Editing a minibinder against an Archangium DUF4214 protein

The target is a DUF4214 domain-containing protein from Archangium.

Target sequence: MHRSCVRLLQVLIAAASLTPGLALAWNALDDNFFYVQTIYWDLLNRAPTRDELYGGFDYLEACGSDTSCQRARQLYMAQSVFDSPEHYNAQGLIPGHPQFQEVYVWRCYTGFLKRQPESTGFNFWLTYLQTTNNYGGVINGFLNSTEYRGHFGDP

Starting binder sequence: DEDAQIAKFIELYFEQMKKAREWYRSKGSGSSSELKEYLEIMGKHFEKKFAGHPEFLKIFIEAFEEFLK

Here is the predicted structure of the unmutated complex.
Amino acid sequence: MHRSCVRLLQVLIAAASLTPGLALAWNALDDNFFYVQTIYWDLLNRAPTRDELYGGFDYLEACGSDTSCQRARQLYMAQSVFDSPEHYNAQGLIPGHPQFQEVYVWRCYTGFLKRQPESTGFNFWLTYLQTTNNYGGVINGFLNSTEYRGHFGDP
Amino acid sequence: DEDAQIAKFIELYFEQMKKAREWYRSKGSGSSSELKEYLEIMGKHFEKKFAGHPEFLKIFIEAFEEFLK
């Protein structure tokens, strides 16, 4: 069904009101292809390769309609990309460096929120990371934040 | 507002595909097999996502065909 070229879409607002079941995916991050691509663009500033895209998509799709499963796998994927050698090398994240946790938190702001942290938020996350050593908890906080999700629809 | 939400979703998706197209083209050698495969993947995804909604599907397919030009 790919034989025809795709034309530029004009979105019909009235069509959404004619199709009651269509209003299911308000936040674009809830679409699995969109989520995978967004993580790669946010963190690596590039499109995923075919294997990365399909691999990520299949991993998220395996949850079916289980929202708890989807959120956990979204976190695992984001953290895997964040902790990848490619991301560490590009962003100067050096495990064992005395400033590693500070750079980690700072990169969560620049990578996900596209801004520098303010001091109150930075100190909160840095203290959390210093006291818990829970890197996944930091990433999870950003992924589920109203500010991050607000970039892509309803939080 | 529900209509605006759906419009925003579609806009974000095409903006993302536009970025991917520019990135694949910037790798040189003109139109690559990677770009064509990416666009085929996205076309199949939209076809499945809107399978019960022929007017949306038609609009998506037409926009996608234009995007491929």

All structures and binding outcomes described here come from computation, and none has been measured.

Round 1 tries E34→D in the binder's second helix, and predicted binding is essentially unchanged. Neither acidic side chain keeps a contact with the target, which may be why the length matters little. The starting sequence remains the working design.

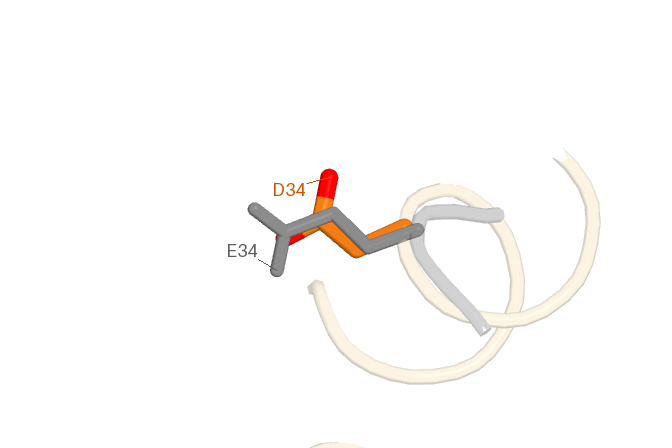
Binder edit E34→D, with the old side chain gray and the new one orange; target residues, blue in close-ups, are too distant to appear here. Only one of the repeated predictions is pictured each time, with dashes for its possible hydrogen bonds; a bond that most other predictions lack is treated as absent in the text.

Round 2 makes Y13→N in the first helix. Predicted binding is improved. The tyrosine hydrogen-bonds to target D31 and lies against target D31 and F34, whereas asparagine keeps only the F34 contact. Binder E2 also gains contact with target W26. A smaller side chain may let the helix settle better, despite the lost hydrogen bond. Y13→N enters the working design.

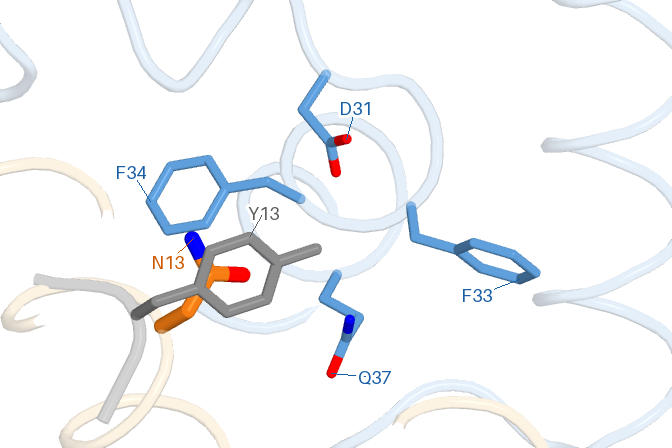
Y13→N beside target D31, F33, F34 and Q37.

Round 3, M42→L in the second helix, is disfavored by the calculation. Methionine rests on target F33, while leucine meets target Q37 instead, and binder Q16 loses its own packing against Q37. The branched side chain may fit F33 less well and disturb its neighbors. M42 stays.

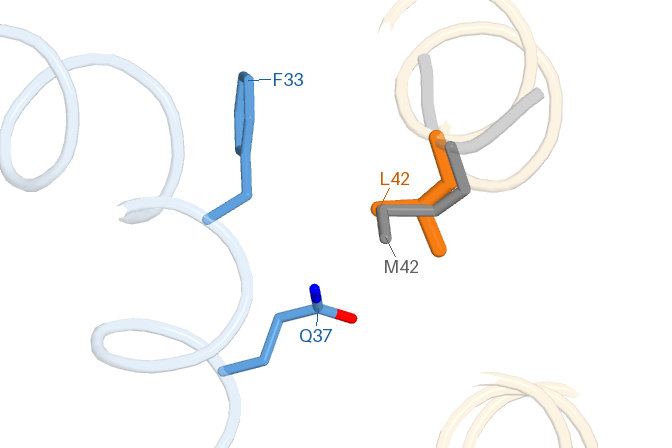
M42→L with target F33 and Q37.

Round 4 tests E2→R at the start of the first helix, with no appreciable change in predicted binding. Glutamate lies against target W26; arginine only grazes target G21, L22 and L24. A new contact between binder D3 and target I13 may offset the loss. The edit is not kept.

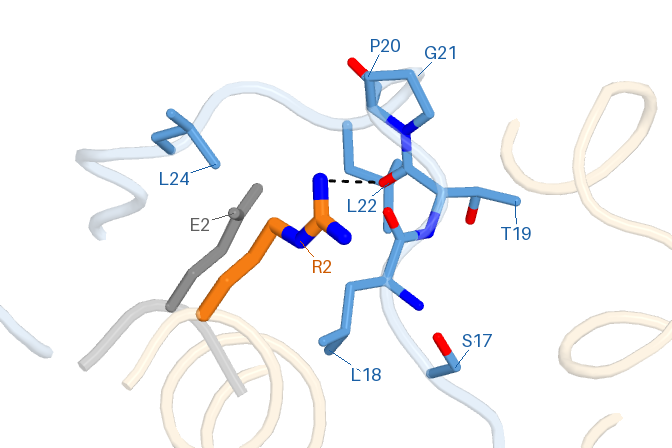
E2→R near the target loop containing G21, L22 and L24.

In round 5, M42→F is predicted to bind more weakly. Phenylalanine contacts target F33 as methionine does, while binder E2 loses target W26. The local contacts do not explain the result, but together with the leucine outcome it suggests that this site suits a flexible, unbranched side chain. Methionine is retained.

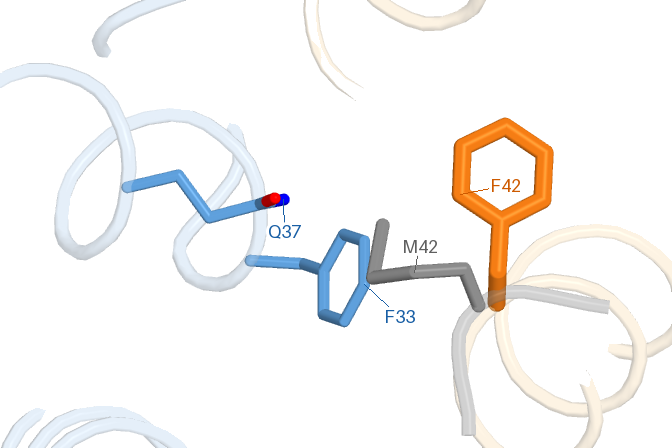
M42→F with target F33 and Q37.

Round 6 introduces H45→S in the second helix, and predicted binding is reduced. Histidine hydrogen-bonds to target D31 and sits against both D31 and F33. Serine keeps only F33, and binder M42 loses its contact with that ring. Serine is probably too short to span the acid and the aromatic, and H45 stays.

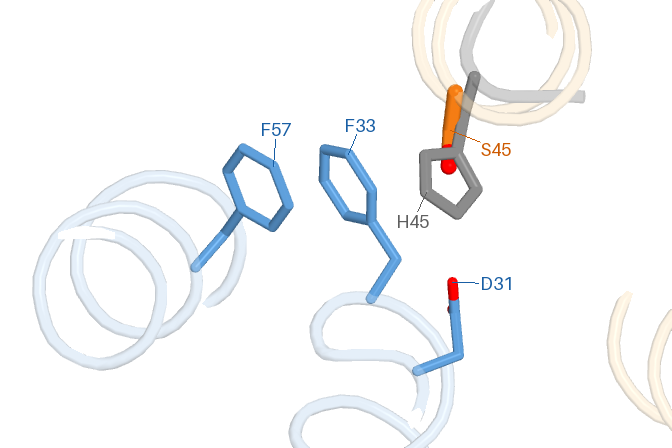
H45→S among target D31, F33 and F57.

Round 7 places H53→V in the loop after the second helix. Predicted binding holds about level. Histidine only brushes target L22 in the working design, and valine has no lasting contact, so there seems little to lose here. The edit is set aside.

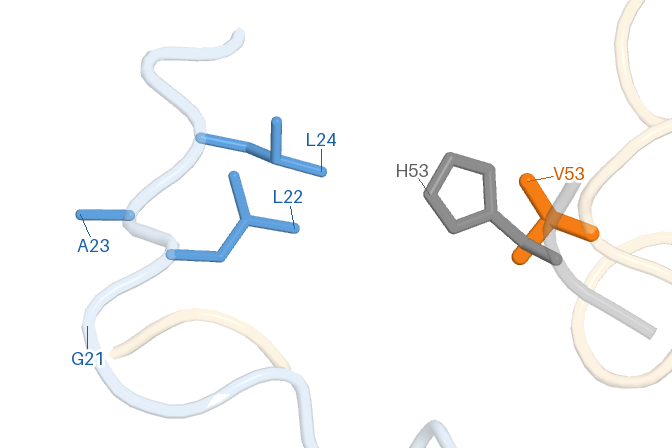
H53→V near target G21, L22, A23 and L24.

Round 8 combines E11→R/A20→L in the first helix, and predicted binding is greatly reduced. Position 11 trades a light touch on target Q10 for packing against target L9, while position 20 stays in marginal contact with target W41 and A47. The binder shifts, and its Y24 loses both target A47 and a hydrogen bond to the target P48 backbone, which binder Y38 takes up. Extra bulk at position 20 could be responsible, but neither edit is tested alone. Both are dropped.

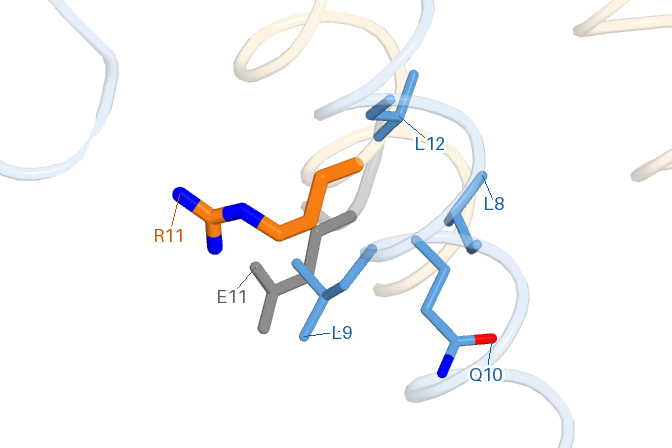
E11→R with target L8, L9, Q10 and L12.

Round 9, I59→L in the third helix, leaves predicted binding about the same. Isoleucine touches target L9 and L12, whereas leucine makes no persistent contact. This suggests that the hydrophobic contact at position 59 contributes little. The working design keeps I59.

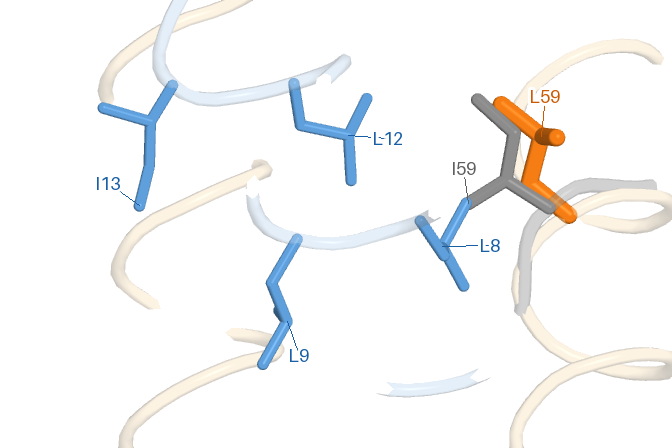
I59→L with target L8, L9, L12 and I13.

Round 10 pairs A7→F/K8→Q in the first helix, and the calculation shows no clear preference. Phenylalanine meets target I13, as alanine already does. Lysine skims target H151, and glutamine skims H151, F152 and G153. Neither replacement finds a substantial new partner, and neither is carried forward.

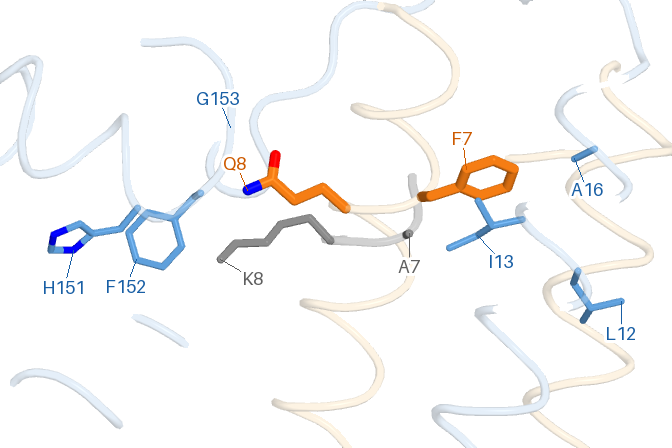
A7→F/K8→Q with target I13, A16, H151, F152 and G153.

Round 11 applies N13→Y/E66→R, in the first and third helices. The variant is predicted to bind more weakly. Tyrosine recovers its hydrogen bond and packing with target D31, position 66 has no stable contact in either form, and the binder shifts on the target. This agrees with the earlier preference for asparagine, although the charge reversal may also contribute. The pair is discarded.

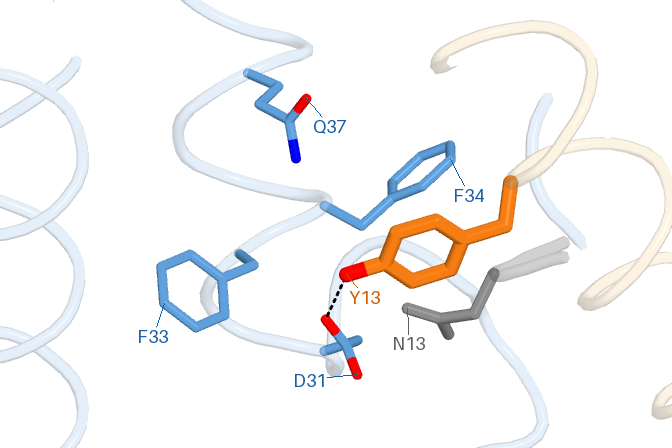
N13→Y beside target D31, F33, F34 and Q37.

With E2→K in round 12, predicted binding is effectively unchanged. Lysine gives up target W26 for glancing contacts with target L22, A23 and L24. As with arginine, this end of the helix appears to tolerate a positive charge without benefiting from it. E2 stays.

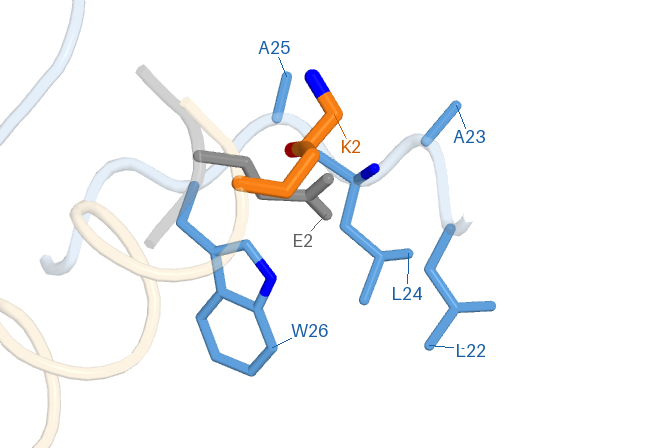
E2→K near target L22, A23, L24 and W26.

Round 13 joins E2→Y/Y24→T, at opposite ends of the first helix, and is strongly disfavored by the calculation. Position 2 moves from target W26 to L22. Threonine at 24 loses the tyrosine's contact with target A47 and its hydrogen bond to the target P48 backbone. The binder changes position, and its W23 also loses A47. Since position 2 tolerates other replacements, losing the long reach of Y24 is the likelier cause, though it is not isolated. Neither edit is kept.

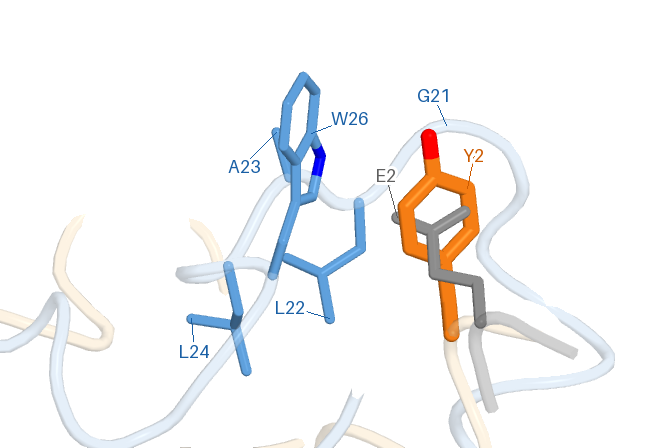
E2→Y near target L22, A23, L24 and W26.

Round 14 makes E37→G/I41→S in the second helix. This design is predicted to bind more tightly. Glycine gives up the glutamate's salt bridge to target R50 and only brushes R50 and Y54. Isoleucine at 41 lies against target F33 and Y54; serine leaves F33 but keeps Y54 and hydrogen-bonds to it. Elsewhere, binder H45 gains target F57, and binder F50 and H53 gain target W26, while binder Y24 loses target A47. Smaller side chains may let the helix seat closer to this aromatic surface, but the credit cannot be divided between them. Both edits enter the working design.

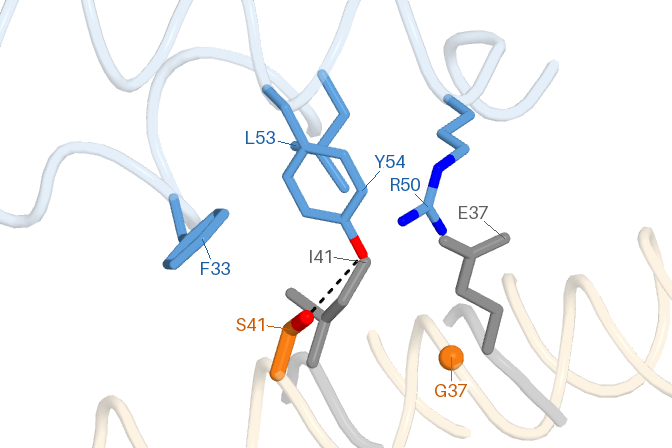
E37→G/I41→S with target F33, R50, L53 and Y54.

Round 15 tests K49→I in the second helix, and predicted binding is reduced. Lysine lies along target W26 and forms a salt bridge with target D31. Isoleucine does neither, meeting target L24 as the binder shifts. Lysine probably suits the site because it offers both a hydrocarbon stem for the ring and a charged tip for the acid. K49 is retained.

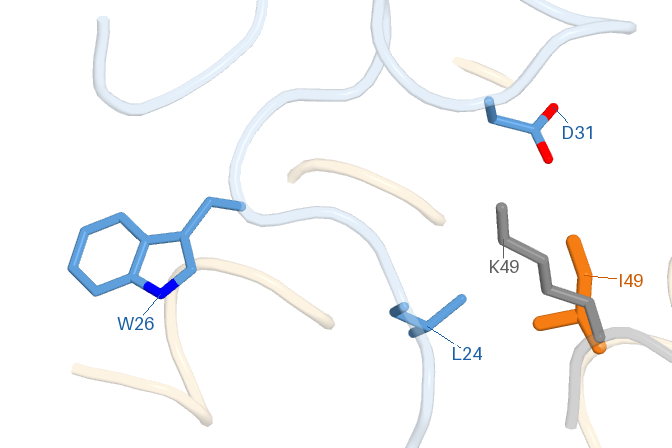
K49→I with target L24, W26 and D31.

In round 16, W23→Y in the first helix is disfavored by the calculation. Both rings contact target W41, R46 and A47, but with tyrosine, binder N13 loses target F34 and binder F50 loses target W26. The broader indole may cover its patch more fully and steady the rest of the interface. W23 stays.

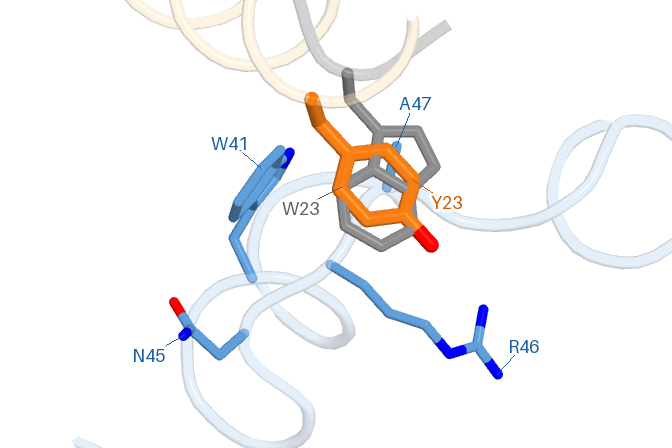
W23→Y with target W41, N45, R46 and A47.

Round 17 tries K19→R in the first helix, which reduces predicted binding. Either side chain rests against target W41, so the local contacts offer no clear explanation. Farther away, binder E2 loses its hydrogen bond to target W26 and binder N13 loses target F34, perhaps because the bulkier charged group nudges the helix. The edit is dropped.

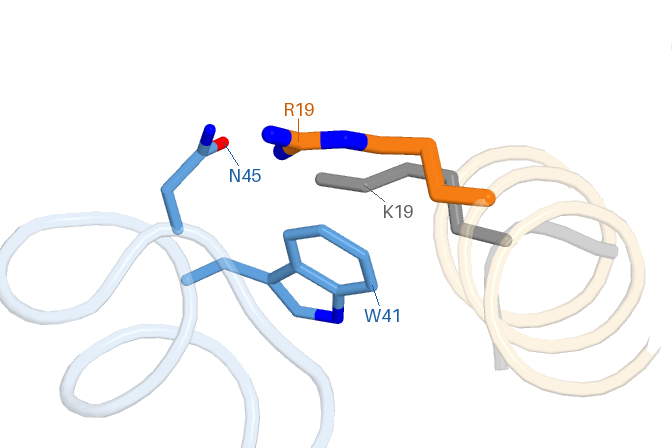
K19→R beside target W41 and N45.

Round 18 combines K18→N/K19→R in the first helix, and the variant is predicted to bind more weakly. Position 18 has no regular target partner before or after. Arginine at 19 keeps target W41 and adds a hydrogen bond to target N45, while binder E2 and F50 lose target W26. The new bond apparently does not make up for the other changes, and the working design stands.

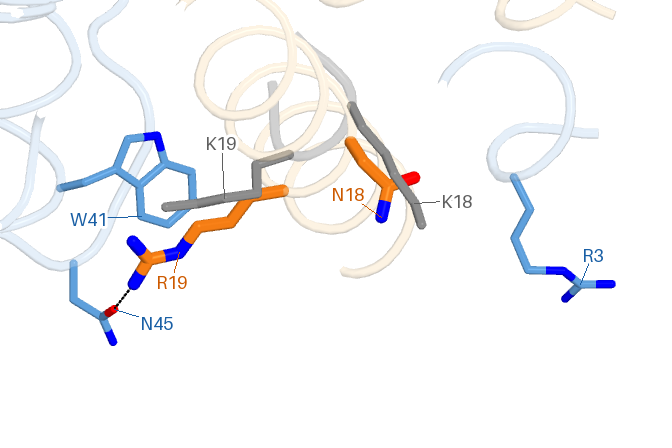
K18→N/K19→R with target R3, W41 and N45.

Round 19 pairs K8→R/K19→R in the first helix. Predicted binding is reduced. Position 8 exchanges a faint contact with target G153 for one with H151. Arginine at 19 keeps target W41 and again bonds to N45, while binder E2 loses target W26 and binder Q5 loses its packing against target D154. K19→R is disfavored alone and could account for this outcome. Neither edit is adopted.

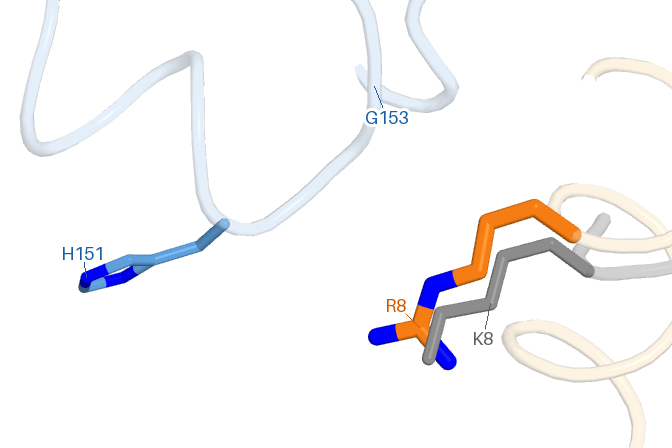
K8→R near target H151 and G153.

The best design overall carries Y13→N/E37→G/I41→S. Its predicted binding is greatly improved over the start, and its interface is modelled with confidence.

Final binder sequence: DEDAQIAKFIELNFEQMKKAREWYRSKGSGSSSELKGYLESMGKHFEKKFAGHPEFLKIFIEAFEEFLK

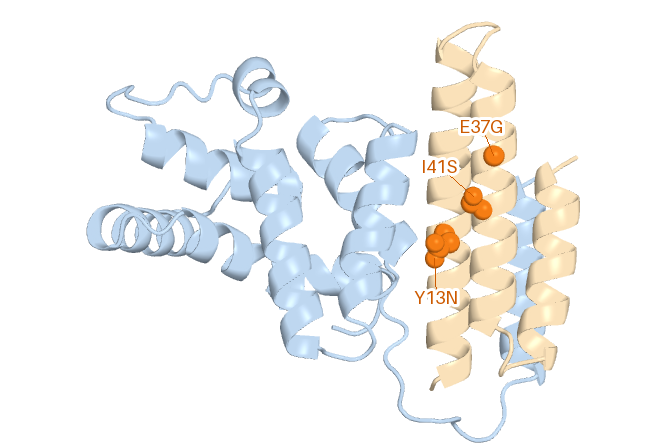
The final complex, with the target pale blue, the binder pale orange and the side chains that differ from the start shown as orange spheres.

The predictions favor a binder that covers the target's aromatic side chains while reaching the polar groups beside them. On the first helix, that means lysine at 19 and tryptophan at 23 against target W41, and probably tyrosine at 24 to reach the target P48 backbone. On the second, it means flexible methionine at 42 against target F33, histidine at 45 spanning target D31, F33 and F57, and lysine at 49 linking target W26 and D31. Binder Q5, F9, L12, Q16 and Y38 also sit in the modelled interface, but no edit tests them.

Smaller side chains are favored at other sites: asparagine at 13 beside target F34, and glycine at 37 together with serine at 41 beside target Y54. Edits at binder positions 2, 34, 53 and 59 alone, or at 7 and 8 together, make little predicted difference in the designs where they are tried. The calculations argue against leucine or phenylalanine at 42, serine at 45, isoleucine at 49, tyrosine at 23 and arginine at 19, and most strongly against the pairs E11→R/A20→L and E2→Y/Y24→T. An extra hydrogen bond does not by itself ensure better predicted binding, as tyrosine at 13 and arginine at 19 both show.